The target was a MATH domain-containing protein from Coluteocarpeae.

Target sequence: MPVGASAPMLTWVIKDFKSVQDPKVIESPEFESGGCKWCVMFYPKGVTGHLSMSMYMAVVDSEDKPPGWKIDAKVWLSIESQSERMVLDGEEIRFDAECPKWGMSNWFRLHKPKDCFLDLHGDLKIEAHVEVVHKSRV

Starting minibinder sequence: SLEEESKRELKKIKSKEELKRVLIIIEEIIDFLEEREGGSKKLIALRDLFKILNNFVAVQIIEQ

Backbone model:
């Protein structure tokens, strides 16, 4: 969690994760920060199609931005289980047309049971926060 | 820079299946580096590079 924040900008619950059919990607509701729209993209079988969960913070409508656009931001993504919180954060992450998403391709460690990432109800609880540091004027 | 050179070479991989194999290898490297304690500045920088490359390769797979 970012310093001084009392709540994340996005709290997203994927209900009954074990029963989720195999969609390629699930997108969270959009949220706004720094004059930009963001969402979280979750890949239940990972971007490779099996053996992982992939999850990314994404700039919404990135294809509509002018050429050469750049956004530098502080980013936090987390998954909260029954006993722990898995956190991925970055102090200054660059988003641009080449990489309009940031995250991790494998949130599920191969050594841990799959259900260690779920809450008591079998739900996947995701939180996200983003603070824009700099935007290009191009 | 090594980051830019690595991205340039990785862009040459057009097969989604090859990109997926590369991504898995990068994931294993990151897991290995993160499990080490008290890493040197060079090992930390290497871990950070692979995290950047992991994200880049994943985006290449997604955007195909």
């Amino acid at each position: 969690m970012p310093v001084g924040a009392s709540a994340p900008m996005l709290t997203w619950v994927i209900k009954d994760f074990k029963s989720v059919q195999d969609p390629k990607v699930i997108e969270s509701p959009e949220f706004e920060s720094g004059g930009c729209k963001w969402c979280v993209m979750f890949y239940p079988k990972g971007v490779t199609g099996h053996l992982s969960m992939s999850m990314y913070m994404a700039v919404v409508d990135s294809e509509d931005k002018p050429p050469g656009w750049k956004i530098d931001a502080k980013v936090w993504l987390s998954i909260e289980s029954q006993s722990e919180r898995m956190v991925l954060d970055g102090e200054e992450i660059r988003f641009d047309a080449e990489c309009p998403k940031w995250g991790m391709s494998n949130w599920f460690r191969l050594h841990k049971p799959k259900d260690c990432f779920l809450d008591l109800h079998g739900d996947l609880k995701i939180e996200a926060h983003v603070e824009v540091v700099h935007k290009s004027r191009v | 820079s090594l980051e830019e050179e690595s991205k340039r070479e990785l862009k040459k991989i057009k097969s989604k299946e090859e990109l997926k194999r590369v991504l898995i290898i990068i994931e294993e490297i990151i897991d290995f580096l993160e499990e080490r304690e008290g890493g040197s500045k060079k090992l930390i920088a290497l871990r950070d590079l692979f995290k950047i490359l992991n994200n880049f390769v994943a985006v290449q797979i997604i955007e195909q």

All structures and binding outcomes described here were predicted by computer, and none was measured.

The first candidate carried V59→N in the binder's third helix, and computed binding went up. Valine had rested against target C99. Asparagine kept that contact and added a hydrogen bond to the backbone of target K101, suggesting that this strand rewards a polar partner. The candidate became the working design.

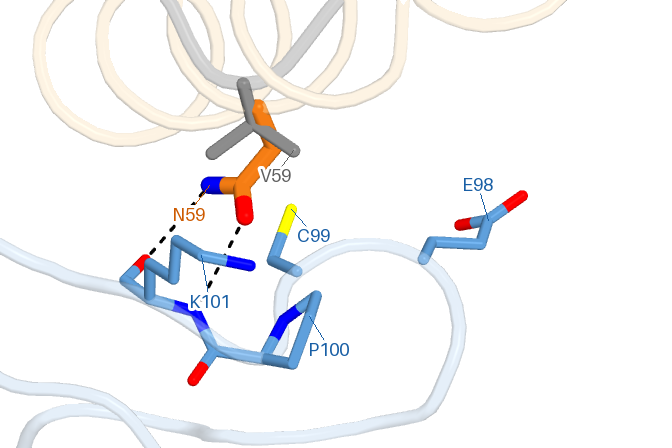
V59→N beside target E98, C99, P100 and K101, with the old side chain in gray, the new one in orange and target residues in blue. Each close-up shows one of several predicted models, with close polar atoms joined by dashes; a bond that most other predictions lack is treated as absent in the text.

F56→N/I62→S, both in helix 3, sent computed binding sharply down. Binder F56 had lain against target E98 and C99, while I62 nestled among target Y43, V47, Y56 and K101. The candidate could not be placed reliably on the target. Replacing two large hydrophobic side chains with smaller polar ones probably removed important packing, though neither edit could be blamed individually.

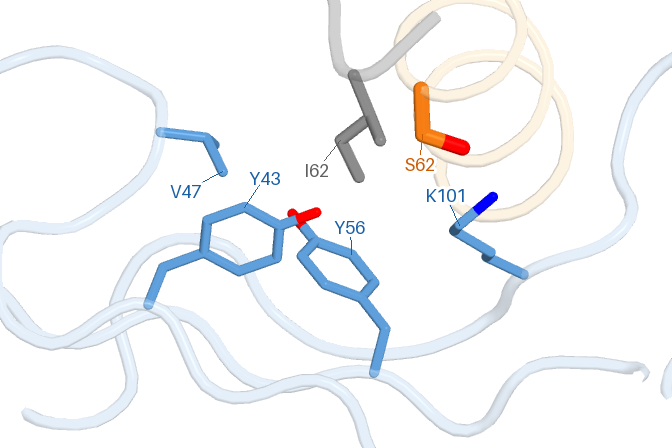
I62→S laid onto the earlier design's pose, with target Y43, V47, Y56 and K101.

With F56→D/E63→R, computed binding fell steeply, and no dependable binding arrangement emerged. Aspartate replaced the aromatic ring with a negative charge near target E98. Arginine put a positive charge where E63 had formed a salt bridge with target K101. Repulsion at either site, or the lost ring, could have been responsible.

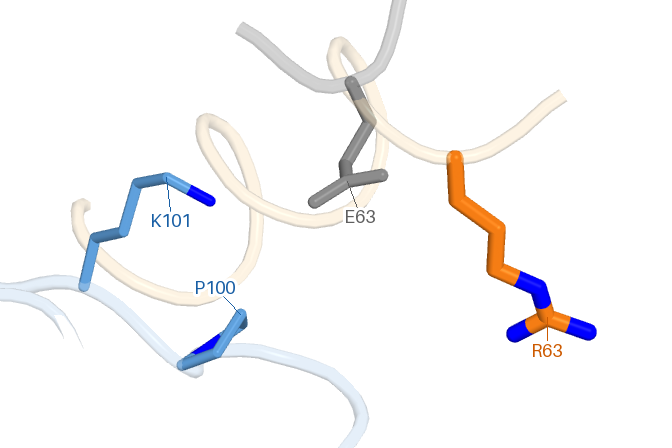
E63→R laid onto the earlier design's pose, with target P100 and K101.

I24→E, in helix 2, left computed binding about the same. Packing against target H50 gave way to a hydrogen bond with it, and binder K20 gained a hydrogen bond to the backbone of target T48. This loop appeared to accept either kind of contact. The working design kept isoleucine.

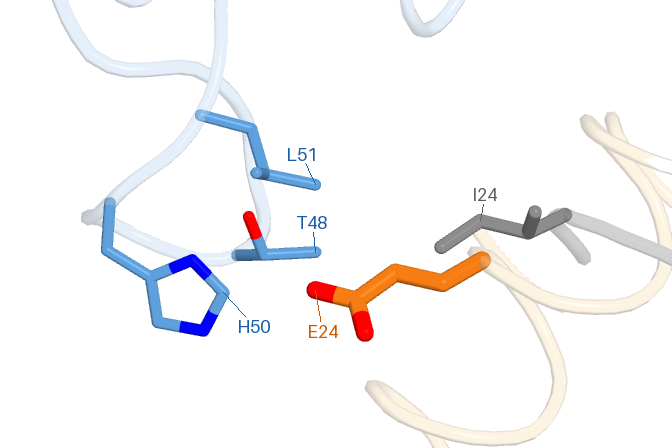
I24→E with target T48, H50 and L51.

A58→S, in helix 3, brought computed binding far down. Alanine's methyl group had sat against target Y56, and the serine candidate had no reliable placement. The old contact did not explain so large a response to one added hydroxyl group.

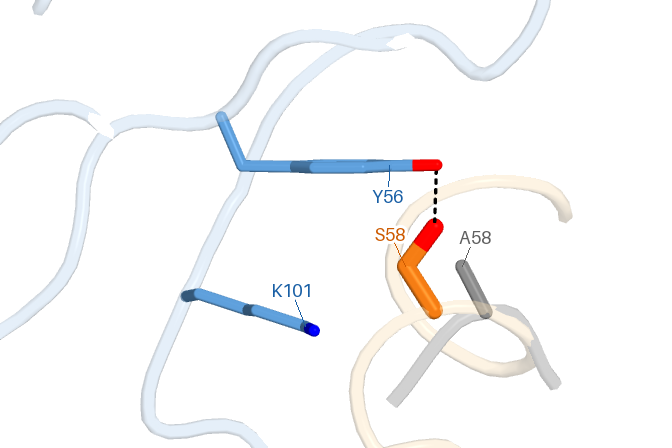
A58→S with target Y56 and K101.

The next candidate combined E27→D/N54→Q, and computed binding rose. In helix 2, the shorter aspartate kept the hydrogen bond to target S105 and also lay against N106. In helix 3, N54 had held no consistent contact in the working design. The longer glutamine hydrogen-bonded to target Y56 and to the backbone of G103 and S105, while packing against M104 and S105.

These contacts plausibly outweighed two lost salt bridges, from binder K7 to target E98 and from binder D31 to target R109. The edits were not tested separately, so the credit belonged to the pair. Both joined N59 in the working design.

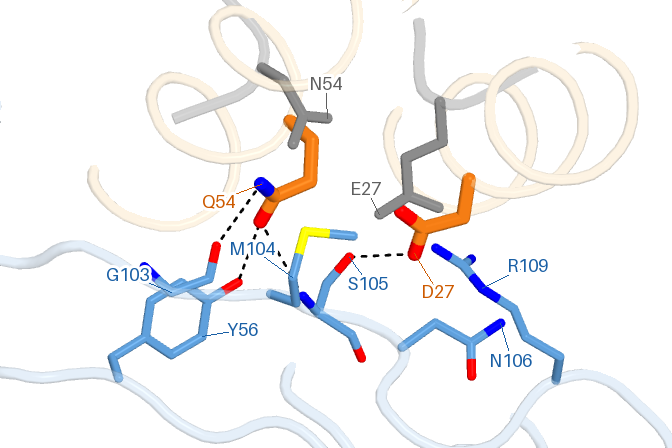
E27→D/N54→Q with target Y56, G103, M104, S105, N106 and R109.

A58→S was then tried on this updated working design, and computed binding held roughly level. Serine kept the packing against target Y56 and hydrogen-bonded to it, while binder Q54 lost its own bond to that tyrosine. The contrast with the earlier serine candidate suggested that the edit's effect depended on the rest of the interface, perhaps because D27 and Q54 steadied it. Alanine stayed.

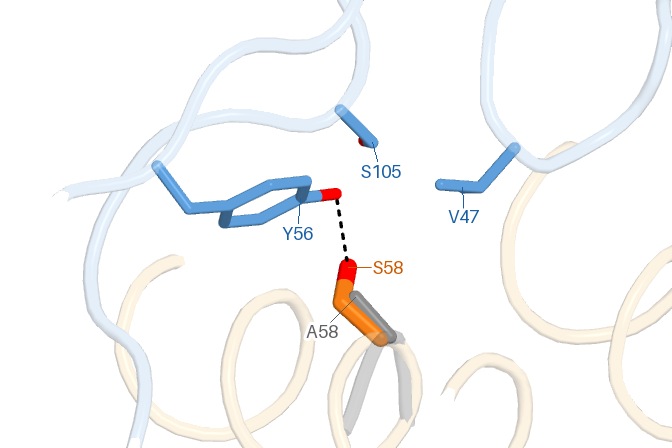
A58→S with target V47, Y56 and S105.

Under E34→A/Q54→L, computed binding dropped heavily, and the binder's position became uncertain. Binder E34, in helix 2, had made no lasting target contact. Leucine could form none of the side-chain hydrogen bonds that Q54 had made to target Y56, G103 and S105. That made it the likelier cause, although an indirect effect of E34→A remained possible.

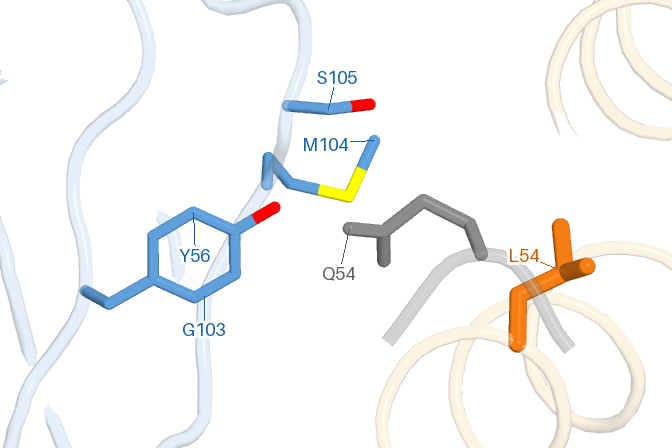
Q54→L laid onto the earlier design's pose, with target Y56, G103, M104 and S105.

N55→S/I62→T, both in helix 3, lowered computed binding greatly. Binder N55 had hydrogen-bonded to the backbone of target K101 and G103 while resting on W102. The shorter serine kept the G103 and W102 contacts but lost the K101 bond. Threonine stayed against target Y43, V47 and K101 but no longer met Y56.

Binder I24 also lost contact with target T48, as did binder F56 with target C99. New hydrogen bonds from binder T62 and N59 to target K101 apparently could not make up for the looser fit.

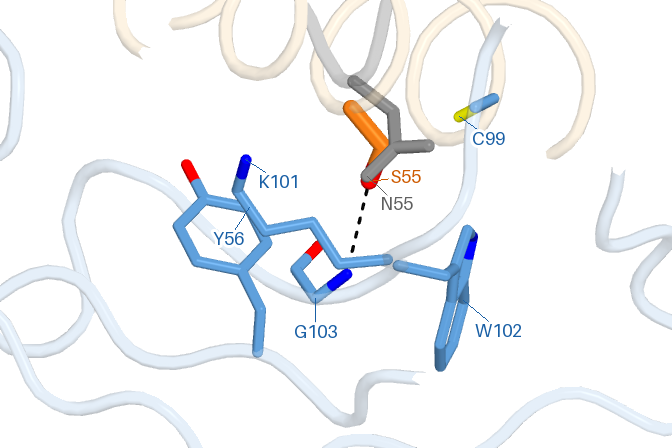
N55→S with target Y56, C99, K101, W102 and G103.

D31→E, in helix 2, made little difference to computed binding. Aspartate had only grazed target R109 and L110, and glutamate merely brushed R109. The extra length produced no salt bridge, and the edit was not kept.

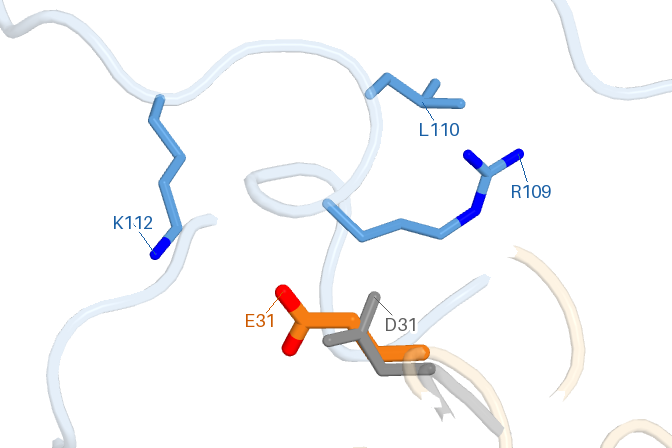
D31→E with target R109, L110 and K112.

After K11→R, in helix 1, computed binding was essentially unchanged. Both side chains formed a salt bridge with target E98, so either positive group seemed to serve. The working design retained lysine.

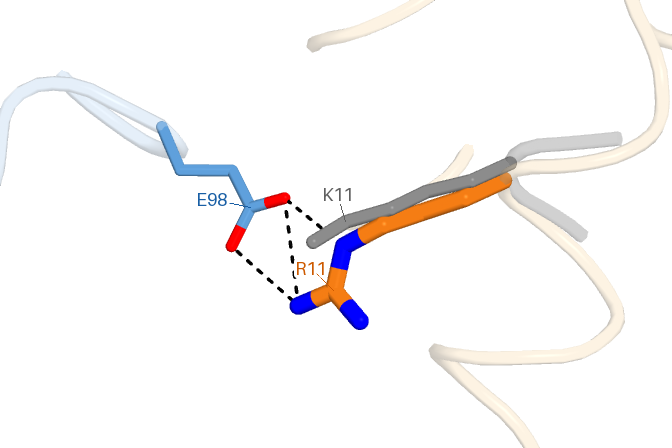
K11→R with target E98.

D31→V also left computed binding near that of the working design. Valine made only glancing contact with target R109. Elsewhere, binder I24 and D27 gained packing against target L51, and D27 switched its hydrogen bond from target S105 to N106. Binder Q54 lost its bonds to target Y56 and the G103 backbone. These shifts may have balanced out, and valine was not adopted.

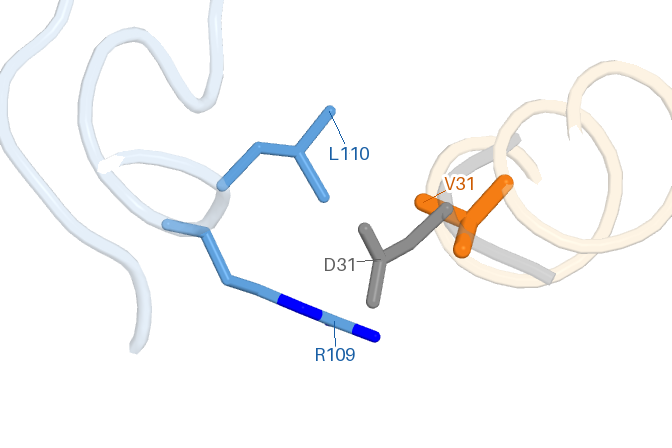
D31→V with target R109 and L110.

With D31→S, computed binding again hardly moved. Serine skimmed target N106 and R109, much as aspartate had skimmed R109 and L110. Acidic, hydrophobic and small polar residues had all fared alike here, as expected at the rim of an interface. D31 remained.

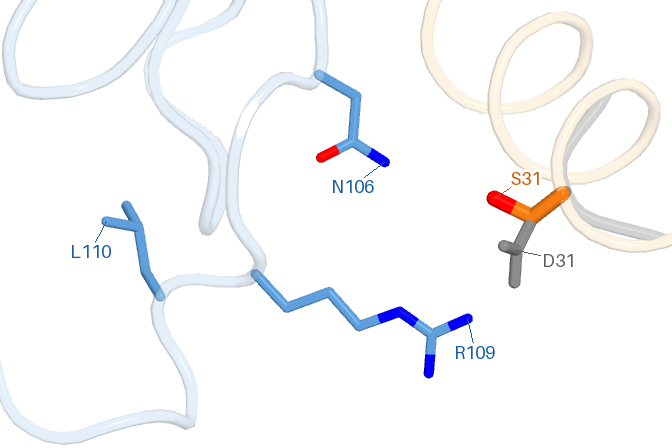
D31→S with target N106, R109 and L110.

Q54→E kept computed binding about where it was. Glutamate preserved the packing and backbone hydrogen bond at target S105, gave up the contacts with Y56, G103 and M104, and formed a salt bridge with R109. Binder D27 moved its hydrogen bond from target S105 to N106 and also paired with R109, against which binder I30 now packed. One polar network seemed to substitute for another, and glutamine stayed.

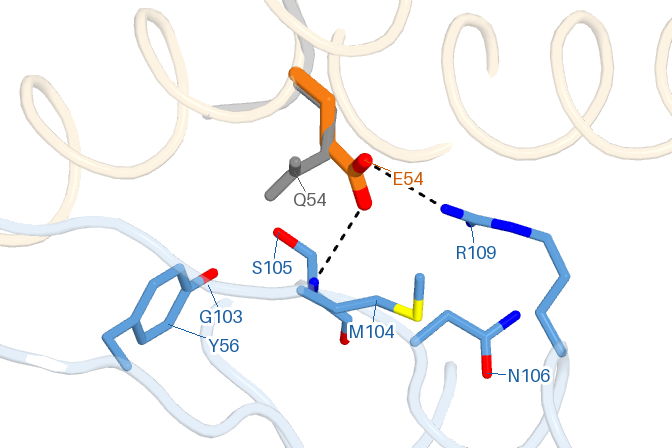
Q54→E with target Y56, G103, M104, S105, N106 and R109.

For I24→V/N55→S, computed binding went down by a wide margin. The smaller valine still touched target T48 but no longer H50. Serine again kept its contacts with target W102 and G103 while losing the K101 backbone bond. Binder D31 regained its salt bridge with target R109, evidently without compensating. Two large drops now shared N55→S, which pointed to that edit, although it was never tested alone.

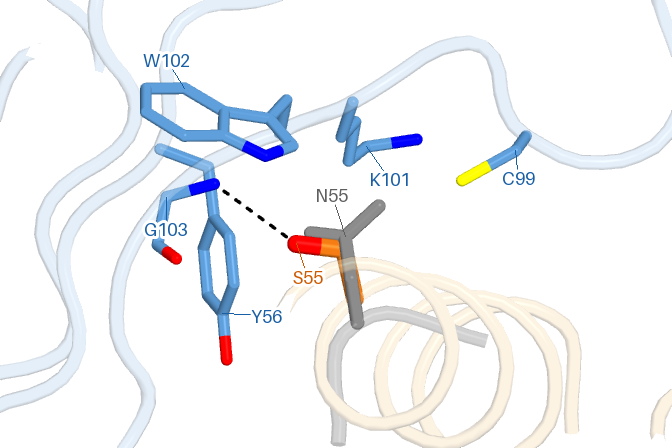
N55→S with target Y56, C99, K101, W102 and G103.

S1→N/E63→S produced no clear change in computed binding. These positions, near opposite ends of the binder, made no consistent target contact before or after. The earlier salt bridge from binder E63 to target K101 was already absent from the working design, so there was probably little to lose. Neither edit was carried forward.

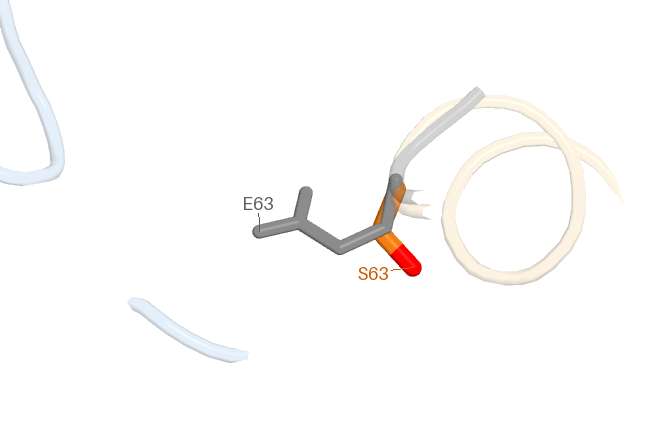
E63→S, with no target residue close enough to be drawn.

The best design overall carried E27→D/N54→Q/V59→N. Its computed binding was higher than the starting design's, and its interface was predicted with confidence.

Final sequence: SLEEESKRELKKIKSKEELKRVLIIIDEIIDFLEEREGGSKKLIALRDLFKILQNFVANQIIEQ

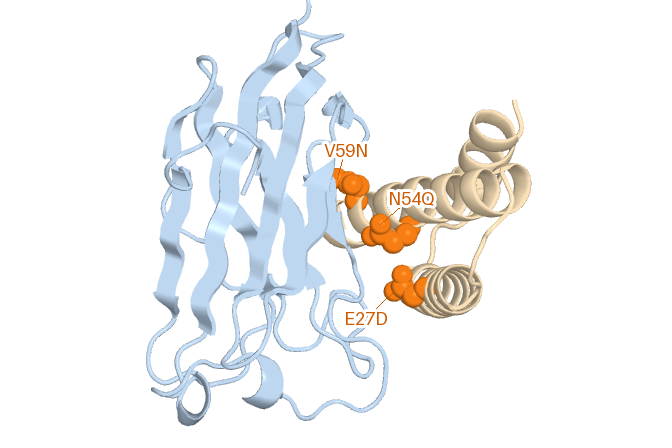
The final complex, with the target in pale blue, the binder in pale orange and the side chains that differ from the start as orange spheres.

The predictions favored a third helix that offered hydrogen bonds to the target backbone from K101 to S105. Asparagine at binder position 59 gave the only gain from a single edit. Asparagine at 55 reached both target K101 and G103, and position 54 suited a long polar side chain, either glutamine or glutamate. Packing surrounded these bonds: binder F56 against target E98 and C99, A58 against target Y56, and the bulky hydrophobic I62 among target Y43, V47, Y56 and K101.

Supporting contacts came from a positive residue at binder position 11 facing target E98, from binder K20, L23 and I24 around target T48, and from binder D27 beside target S105 and N106. Binder positions 1, 31 and 63 tolerated change in the final background, and position 24 accepted glutamate in an earlier one.

The predictions argued against smaller polar residues at binder positions 56 and 62, serine at 55 and leucine at 54, although all of that evidence came from paired edits. Alanine was the safer choice at 58, where serine was tolerated only once D27 and Q54 were present.